The target is a minimal nucleotidyltransferase family protein from the TACK group.

Target sequence: MGDPLSYLRNYRAVAELVKEVARRYDPEARVYVFGSAVRGDYTATSDIDILVVTNAVERKYDIMTEVYRRTEAPVEVHVATPQQFQRWYRRFIPPNELAEV

Starting binder sequence: MDIEELKESFKRGINKLIDYRSGKIKEGIGYALTMLEDMQDYILKAEHNTEKAEEALEILEELLEEYKDEKDPSILELLKDFIEILKNILKKQ

The predicted pose of the binder on its target:
């Protein structure tokens, strides 16, 4: 069982798992990590915030359920359409805190 | 989630986003942004329920008035975006 800091140091690996899951439902899905994991100033209690950008938003709970079943990482999964990502998420997430995997 | 819980979710999220973007806090942006997911989920139900659409519009207009003096234009633009979405839903019903 990995400790939280191990997952946070390796947040890209966690995000790749999320992308694998998301692409089972939408092969065009794009996946980003944002927040303190990307900034690098996380603590042991930090979440790994992962944003799935997909037009298949009706599959949101299928994606979330499968991710949470497959990892013990402190991940929080968010799902948005490309339009929502650009209009809302990109507006509030600083560029230096956003990374595509 | 009922409409009062939605309103409180949005207020907590907006206040946390304001604090995060001003540098007052360094954690919690993902948690704050769950308000977008809460509103999106509510809007999906509102597409088929006039009462839910009217309730959501009412709280969004209350929030727009509450935050009318907010200096971060992104907060007001977000509220206006959701208001427009709900008005279009009601127009189609």
């Amino acid at each position: 069982m990995g400790d939280p800091l191990s997952y946070l140091r390796n947040y890209r690996a966690v995000a790749e798992l999320v992308k694998e899951v998301a692409r089972r439902y939408d092969p065009e899905a794009r996946v980003y990590v944002f927040g303190s994991a990307v900034r690098g100033d996380y603590t042991a209690t930090s979440d790994i915030d992962i944003l799935v950008v997909t037009n298949a938003v009706e599959r949101k709970y299928d994606i979330m359920t499968e991710v949470y079943r497959r990892t013990e990482a402190p991940v929080e999964v968010h799902v948005a359409t490309p339009q929502q990502f650009q209009r809302w998420y990109r507006r509030f997430i600083p560029p230096n805190e956003l990374a595509e995997v | 989630m009922d409409i009062e819980e939605l309103k409180e979710s949005f207020k907590r999220g907006i206040n946390k986003l304001i604090d995060y973007r001003s540098g007052k806090i360094k954690e919690g942006i993902g948690y704050a942004l769950t308000m977008l997911e809460d509103m999106q989920d509510y809007i999906l139900k509102a597409e088929h329920n006039t009462e839910k659409a009217e309730e959501a519009l009412e709280i969004l207009e209350e929030l727009l008035e509450e935050y009318k003096d907010e200096k971060d234009p992104s907060i007001l633009e977000l509220l206006k975006d959701f208001i427009e979405i709900l008005k279009n839903i009601l127009k189609k019903q």

Every structure and binding effect here, however plausible, is computed rather than measured.

Binder L36, in helix 2, rests on target W88 and Y89, while binder D41 pairs with target K60 and Y61. Is the L36->Y, D41->L variant expected to bind worse than the starting design?

Result: Yes, far worse, by prediction. Y36 trades target Y89 for Q84, and L41 finds no steady partner. Extra bulk or lost polar bonds could be responsible.

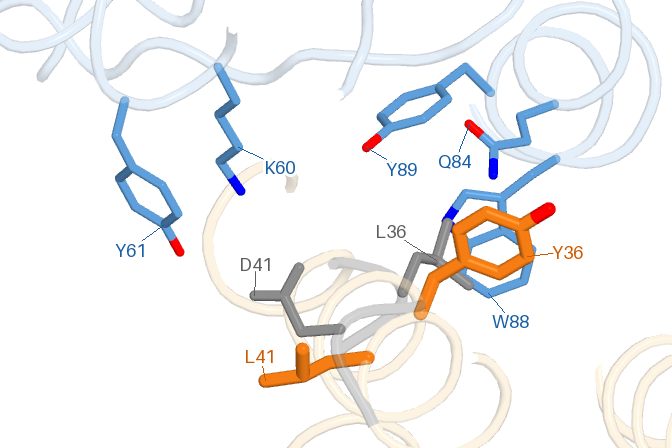
L36->Y and D41->L near target K60, Y61, W88 and Y89, with old side chains gray, new ones orange and target residues blue. These views use one predicted model apiece and draw its polar contacts as dashes; the text goes by what most predictions agree on, which may be fewer bonds.

Binder G30, in helix 2, grazes target F34, D49 and H78. True or false: G30->S loosens modelled binding?

Result: True; predicted binding is much weaker. Serine gains little, and binder E27 loses its hydrogen bonds to target S36 and S46. Even a small side chain may crowd this spot.

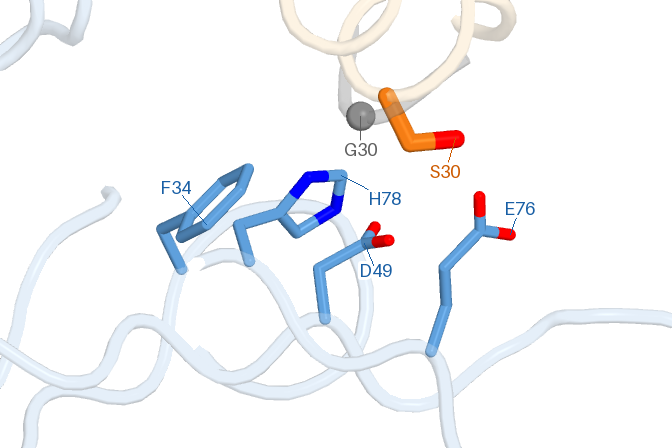
G30->S beside target F34, D49 and H78.

Binder L33, in helix 2, sits against target F34, Y89, F92 and I93. Is L33->F likely to strengthen predicted binding?

Result: Yes, likely. Phenylalanine keeps those partners and reaches target W88, probably filling this aromatic pocket more completely. The mutation is carried forward.

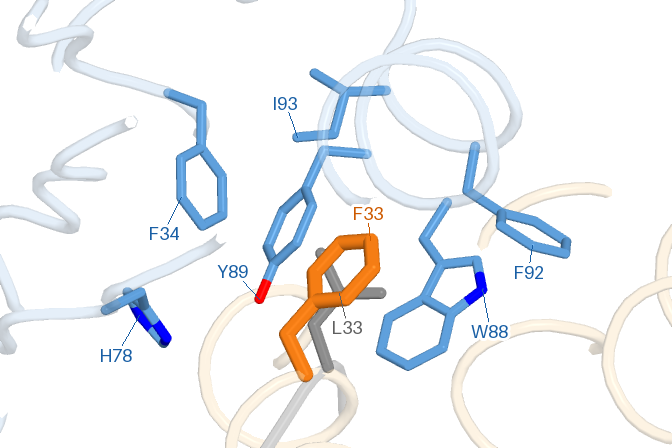
L33->F among target F34, W88, Y89, F92 and I93.

Binder F33 now occupies that pocket, and Q40 brushes target Q84 and W88. Which is predicted to bind more strongly, F33->Y with Q40->E or the best design so far?

Result: The best design so far, by a wide predicted margin. E40 gains hydrogen bonds and a salt bridge to target R87. Y33 bonds to the target W88 backbone but loses F34, F92 and I93, suggesting that the pocket accommodates a hydroxyl poorly.

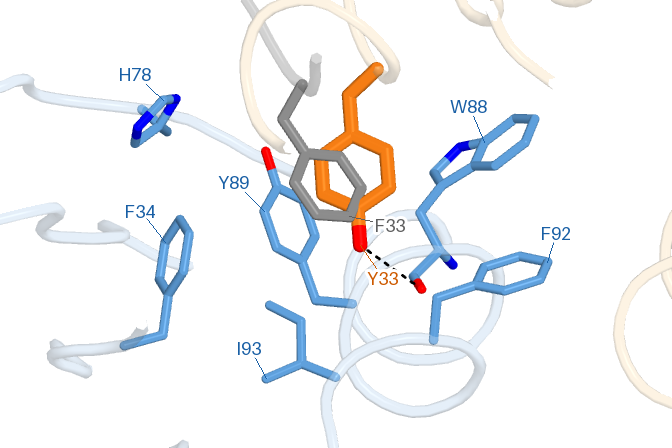
F33->Y among target F34, W88, Y89, F92 and I93.

Binder R21, in helix 1, bonds to the target R91 backbone and leans on F92. Does R21->L, with F33->W in the pocket, make the modelled binder stick better?

Result: No, predicted binding is far worse. The complex cannot be modelled reliably, so contacts offer no explanation, though tryptophan may be too large.

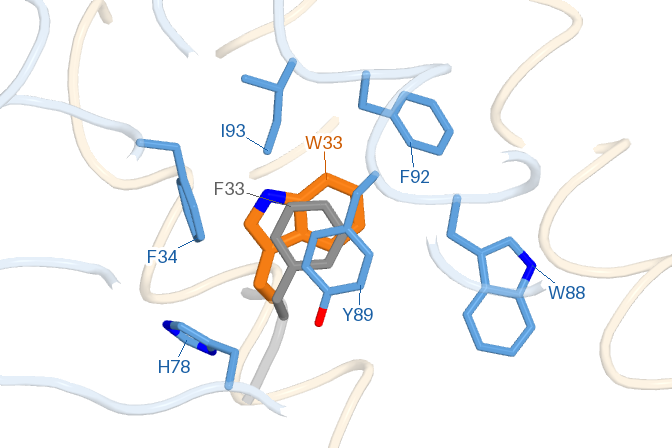
F33->W with target F34, W88, Y89 and F92.

Binder E27, in a loop, hydrogen-bonds to target S36 but lies near the like-charged target D41. Is E27->G expected to bind worse?

Result: No, about equally in the prediction, and it is not kept. Glycine makes no lasting contact; losing the bond and the repulsion together may even out.

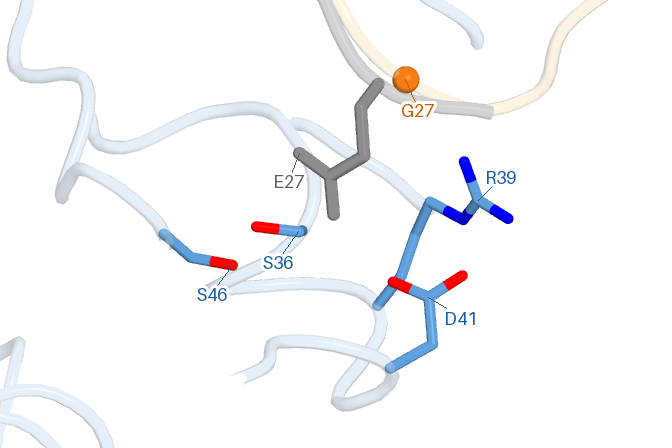
E27->G near target S36, R39, D41 and S46.

Binder F82, in helix 4, lies against target W88. True or false: F82->W is predicted to bind less tightly than the best design so far?

Result: True, as modelled. Tryptophan touches the same residue, so the contacts leave the loss unexplained.

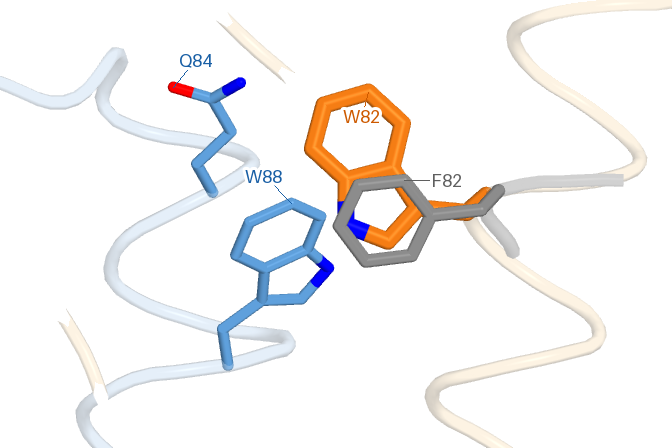
F82->W beside target Q84 and W88.

Binder G30 skims target F34, D49 and H78, and E77, in helix 4, forms a salt bridge with target R91. Is G30->D with E77->A likely to strengthen computed binding?

Result: No, it probably weakens it greatly. D30 meets target F34 but brings negative charge near D49, while A77 gives up the bridge. Both could hurt.

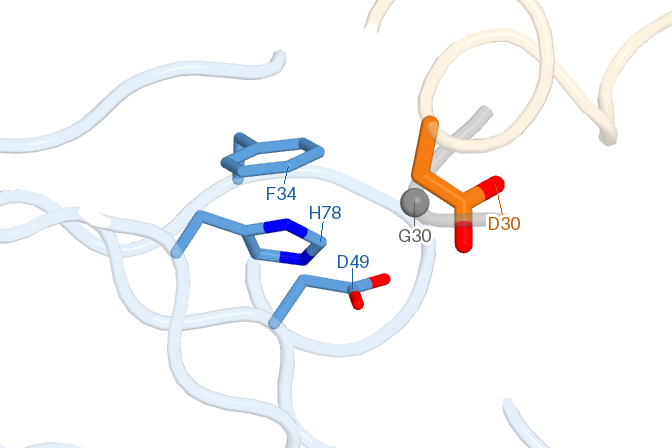
G30->D beside target F34, D49 and H78.

Binder F33 fills the aromatic pocket, and S74, in helix 4, touches target F92. Which is expected to bind more strongly, F33->H with S74->W or the best design so far?

Result: The best design so far appears much stronger in the prediction. W74 adds target R91, but H33 retains only Y89 and I93. A smaller, polar ring probably leaves the pocket underfilled.

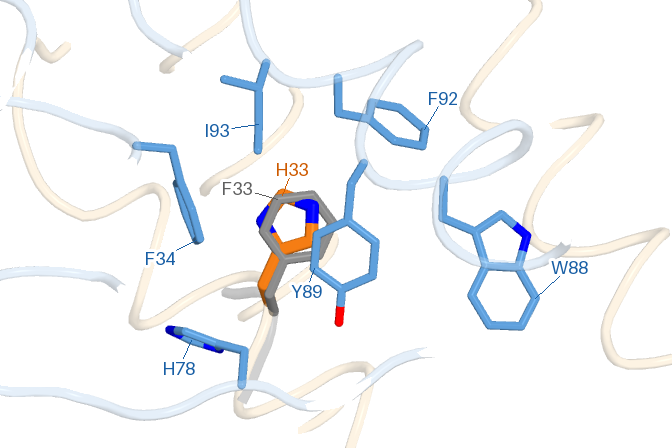
F33->H among target F34, W88, Y89, F92 and I93.

Binder D38 and L44, in helix 2, have no steady hold on the target. Is D38->F with L44->Y expected to help the binder stick?

Result: Yes, predicted binding improves, and both mutations stay. Y44 reaches target E58, binder I85 settles on target W88, and F38 still has no partner. Tyrosine may extend the interface, but neither mutation is tested alone.

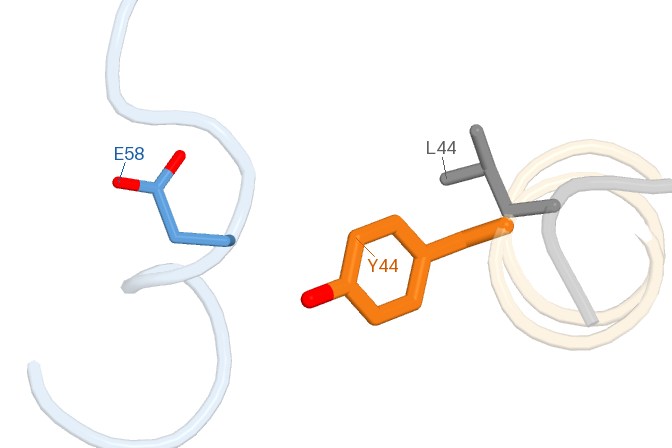
L44->Y beside target E58.

Binder D41 pairs with target K60, while D81, in helix 4, forms salt bridges with target R87 and R91 and bonds to W88. Is D41->L with D81->E predicted to bind worse?

Result: Yes, worse in the model. L41 merely brushes target Y61, and E81 keeps the R91 bridge but loses the one to R87. Poorer charge pairing is a plausible cause.

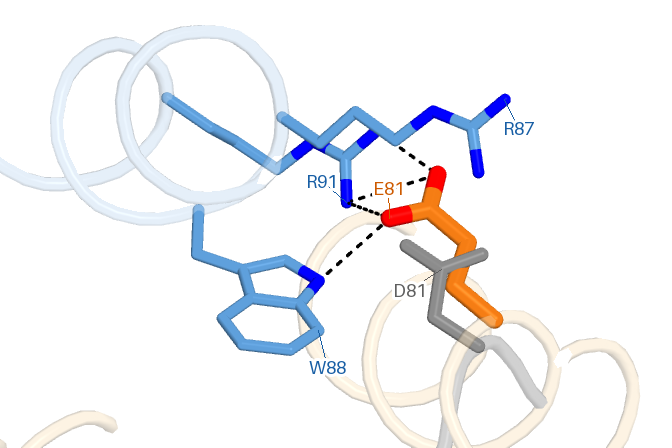
D81->E among target R87, W88 and R91.

Binder G30 lies by target F34, D49 and H78, and E37, in helix 2, hydrogen-bonds to target H78 and Y89. True or false: G30->F with E37->Q loosens computed binding?

Result: True, and the predicted loss is large. F30 presses on target E76 and H78, Q37 swaps H78 for K60, and binder Y20 loses its bond to target R39. The new ring may push the binder out of position.

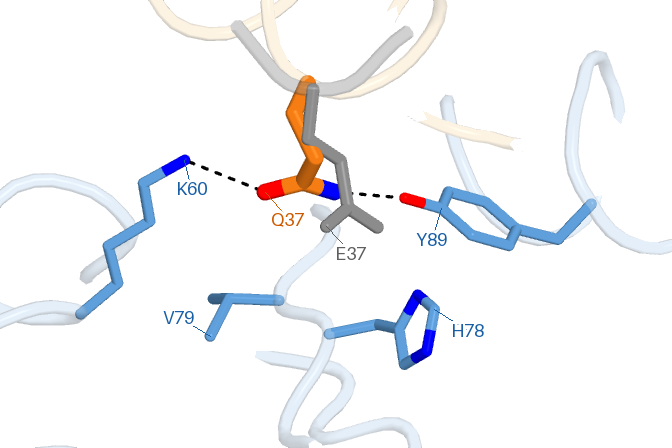
E37->Q near target K60, H78 and Y89.

Binder L78, in helix 4, nestles against target W88 and F92. Is L78->N likely to strengthen modelled binding?

Result: No, it probably weakens it. Asparagine touches the same rings, and binder Q40 loses its bond to target Q84. With these neighbors, a polar amide may be poorly compensated for shedding water.

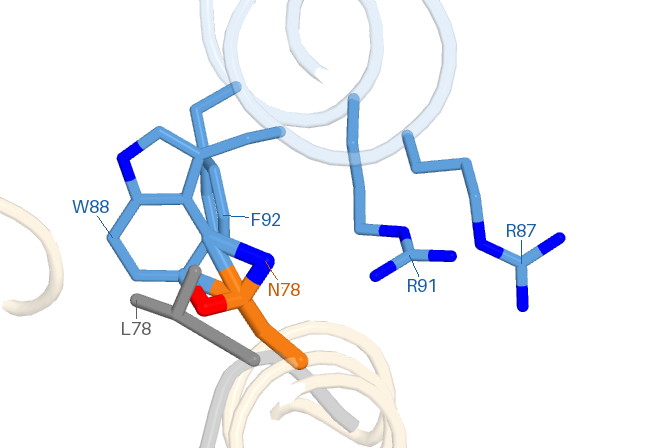
L78->N near target R87, W88, R91 and F92.

Take binder G30 again, close to target H78, and E37, bonded to target H78 and Y89. Which is computed to bind more strongly, G30->A with E37->V or the best design so far?

Result: The best design so far, predicted to lead by a long way. A30 only grazes target H78, and V37, unable to make those hydrogen bonds, just brushes W88. Crowding and lost bonds may both contribute.

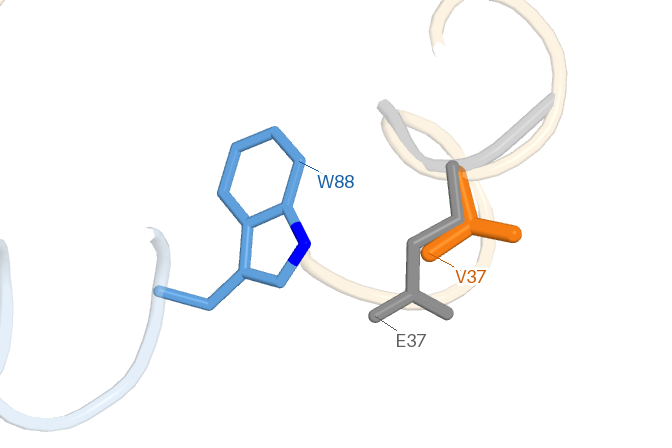
E37->V near target W88, with the old binder laid onto the new pose.

Binder L78 touches target W88 and F92, and F82 also touches W88. Does L78->N with F82->H make the modelled binder stick better?

Result: Yes, computed binding improves, and both are carried forward. N78 bonds to the target R87 backbone, while H82 hydrogen-bonds to target W88 and rests on R87. Since L78->N alone fares worse, histidine makes the difference in this setting, perhaps by giving asparagine a compatible polar neighbor.

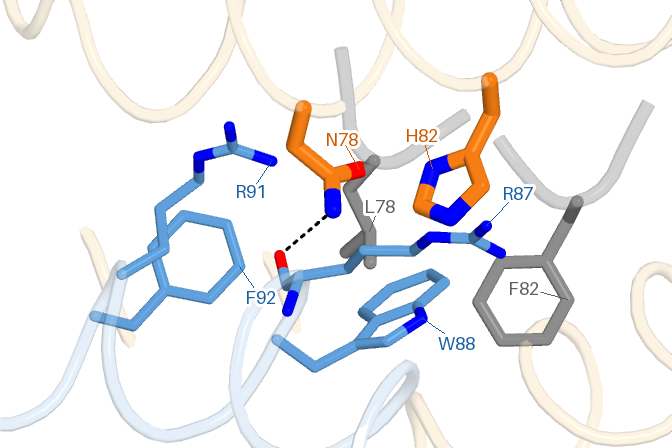
L78->N and F82->H among target R87, W88, R91 and F92.

Binder G30 still skims target F34, D49 and H78, and H82 engages target R87 and W88. Is G30->S with H82->F expected to bind worse?

Result: Yes, far worse, by prediction. S30 hydrogen-bonds to target D49, E76 and H78, but binder E27 again loses target S36 and S46. F82 keeps only its packing on target W88. The new bonds seem unable to offset crowding and the loss of histidine.

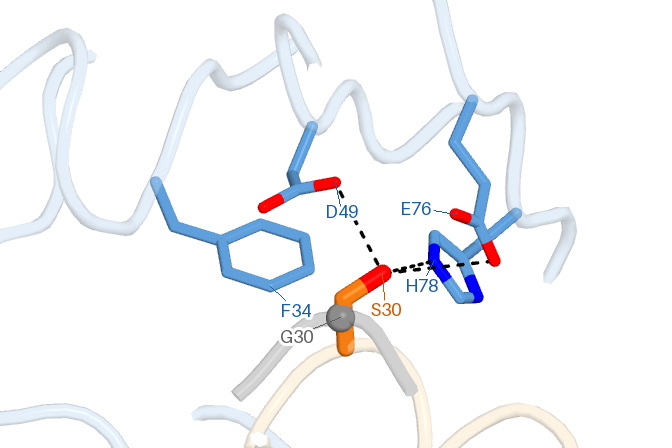
G30->S beside target F34, D49, E76 and H78.

Binder I43, in helix 2, touches target W88, and D81 pairs with target R91. True or false: I43->M with D81->Q is expected to bind less tightly?

Result: False; predicted binding is roughly equal, and neither is kept. M43 loosens from target W88, while Q81 hydrogen-bonds to R91. Binder E77 takes over the salt bridge, which may compensate.

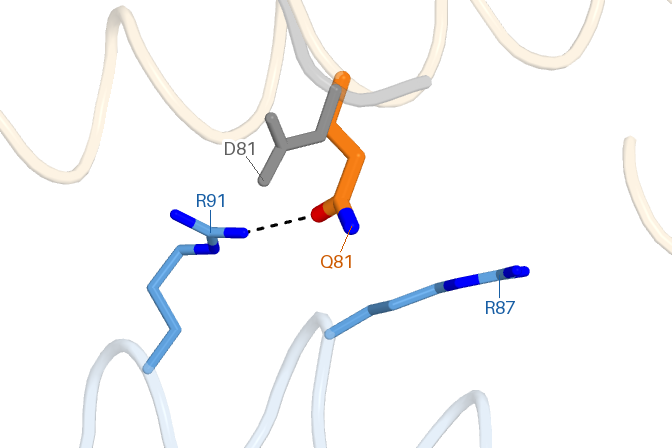
D81->Q beside target R87 and R91.

Binder I29, in helix 2, lies against target F34 and I93. Is I29->N likely to strengthen predicted binding?

Result: No, it probably weakens it sharply. Asparagine leaves both partners and only skirts target G35, S36, R39 and D49, while binder Y20 loses target R39 and E97. This site appears to need a hydrophobic anchor.

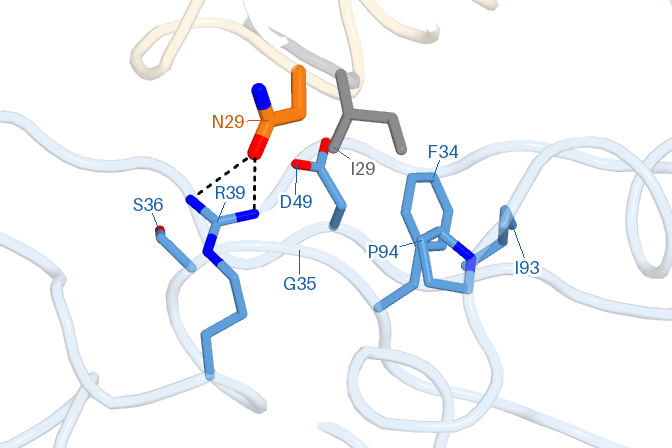
I29->N near target F34, S36, R39, D49 and I93.

Binder S74 and N78 both touch target R91 and F92, and N78 also meets W88 and bonds to the R87 backbone. Which is predicted to bind more strongly, S74->D with N78->L or the best design so far?

Result: Neither; they look equivalent in the model, so the design stays unchanged. D74 gains a salt bridge to target R91, possibly offsetting the backbone bond that L78 cannot make.

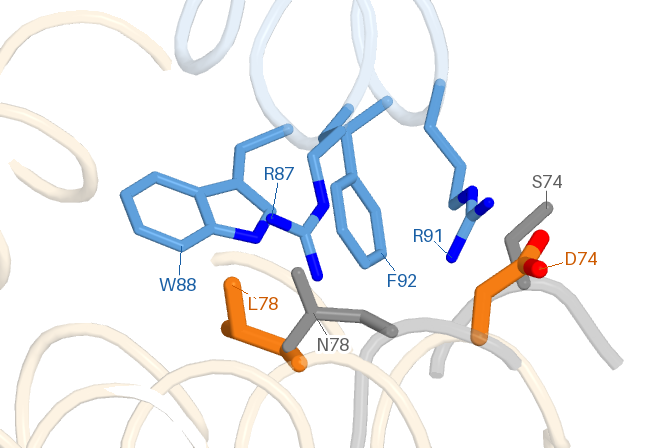
S74->D and N78->L among target R87, W88, R91 and F92.

The best design overall carries L33->F, D38->F, L44->Y, L78->N and F82->H, and is predicted to bind far better than the start, with a confidently modelled interface.

Final binder sequence: MDIEELKESFKRGINKLIDYRSGKIKEGIGYAFTMLEFMQDYIYKAEHNTEKAEEALEILEELLEEYKDEKDPSILENLKDHIEILKNILKKQ

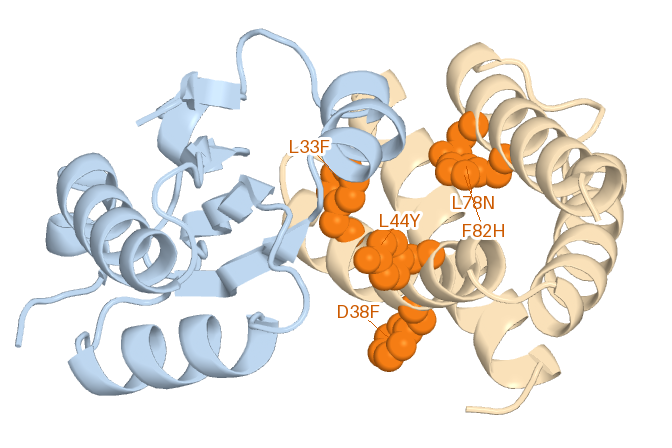
The whole final complex, with the target pale blue, the binder pale orange and the changed side chains as orange spheres.

So what does this target want? The predictions favor covering its hydrophobic patch of F34, W88, Y89, F92 and I93 with isoleucine at binder position 29 and phenylalanine at 33, beside glycine at 30. They favor histidine at binder 82 against target W88, together with asparagine at 78, and the pairing of F38 with Y44. Around this core, binder Y20 bonds to target R39 and E97, binder E37 to target H78 and Y89, and binder D81 to target R91, though these are not tested singly.

The predictions argue against a side chain at binder 30, a polar residue at 29, tryptophan at 82, and asparagine at 78 alongside F82. Variants with tyrosine, histidine or tryptophan at 33 also fare badly, though each carries another mutation. Added hydrogen bonds do not appear to make up for a disturbed hydrophobic core.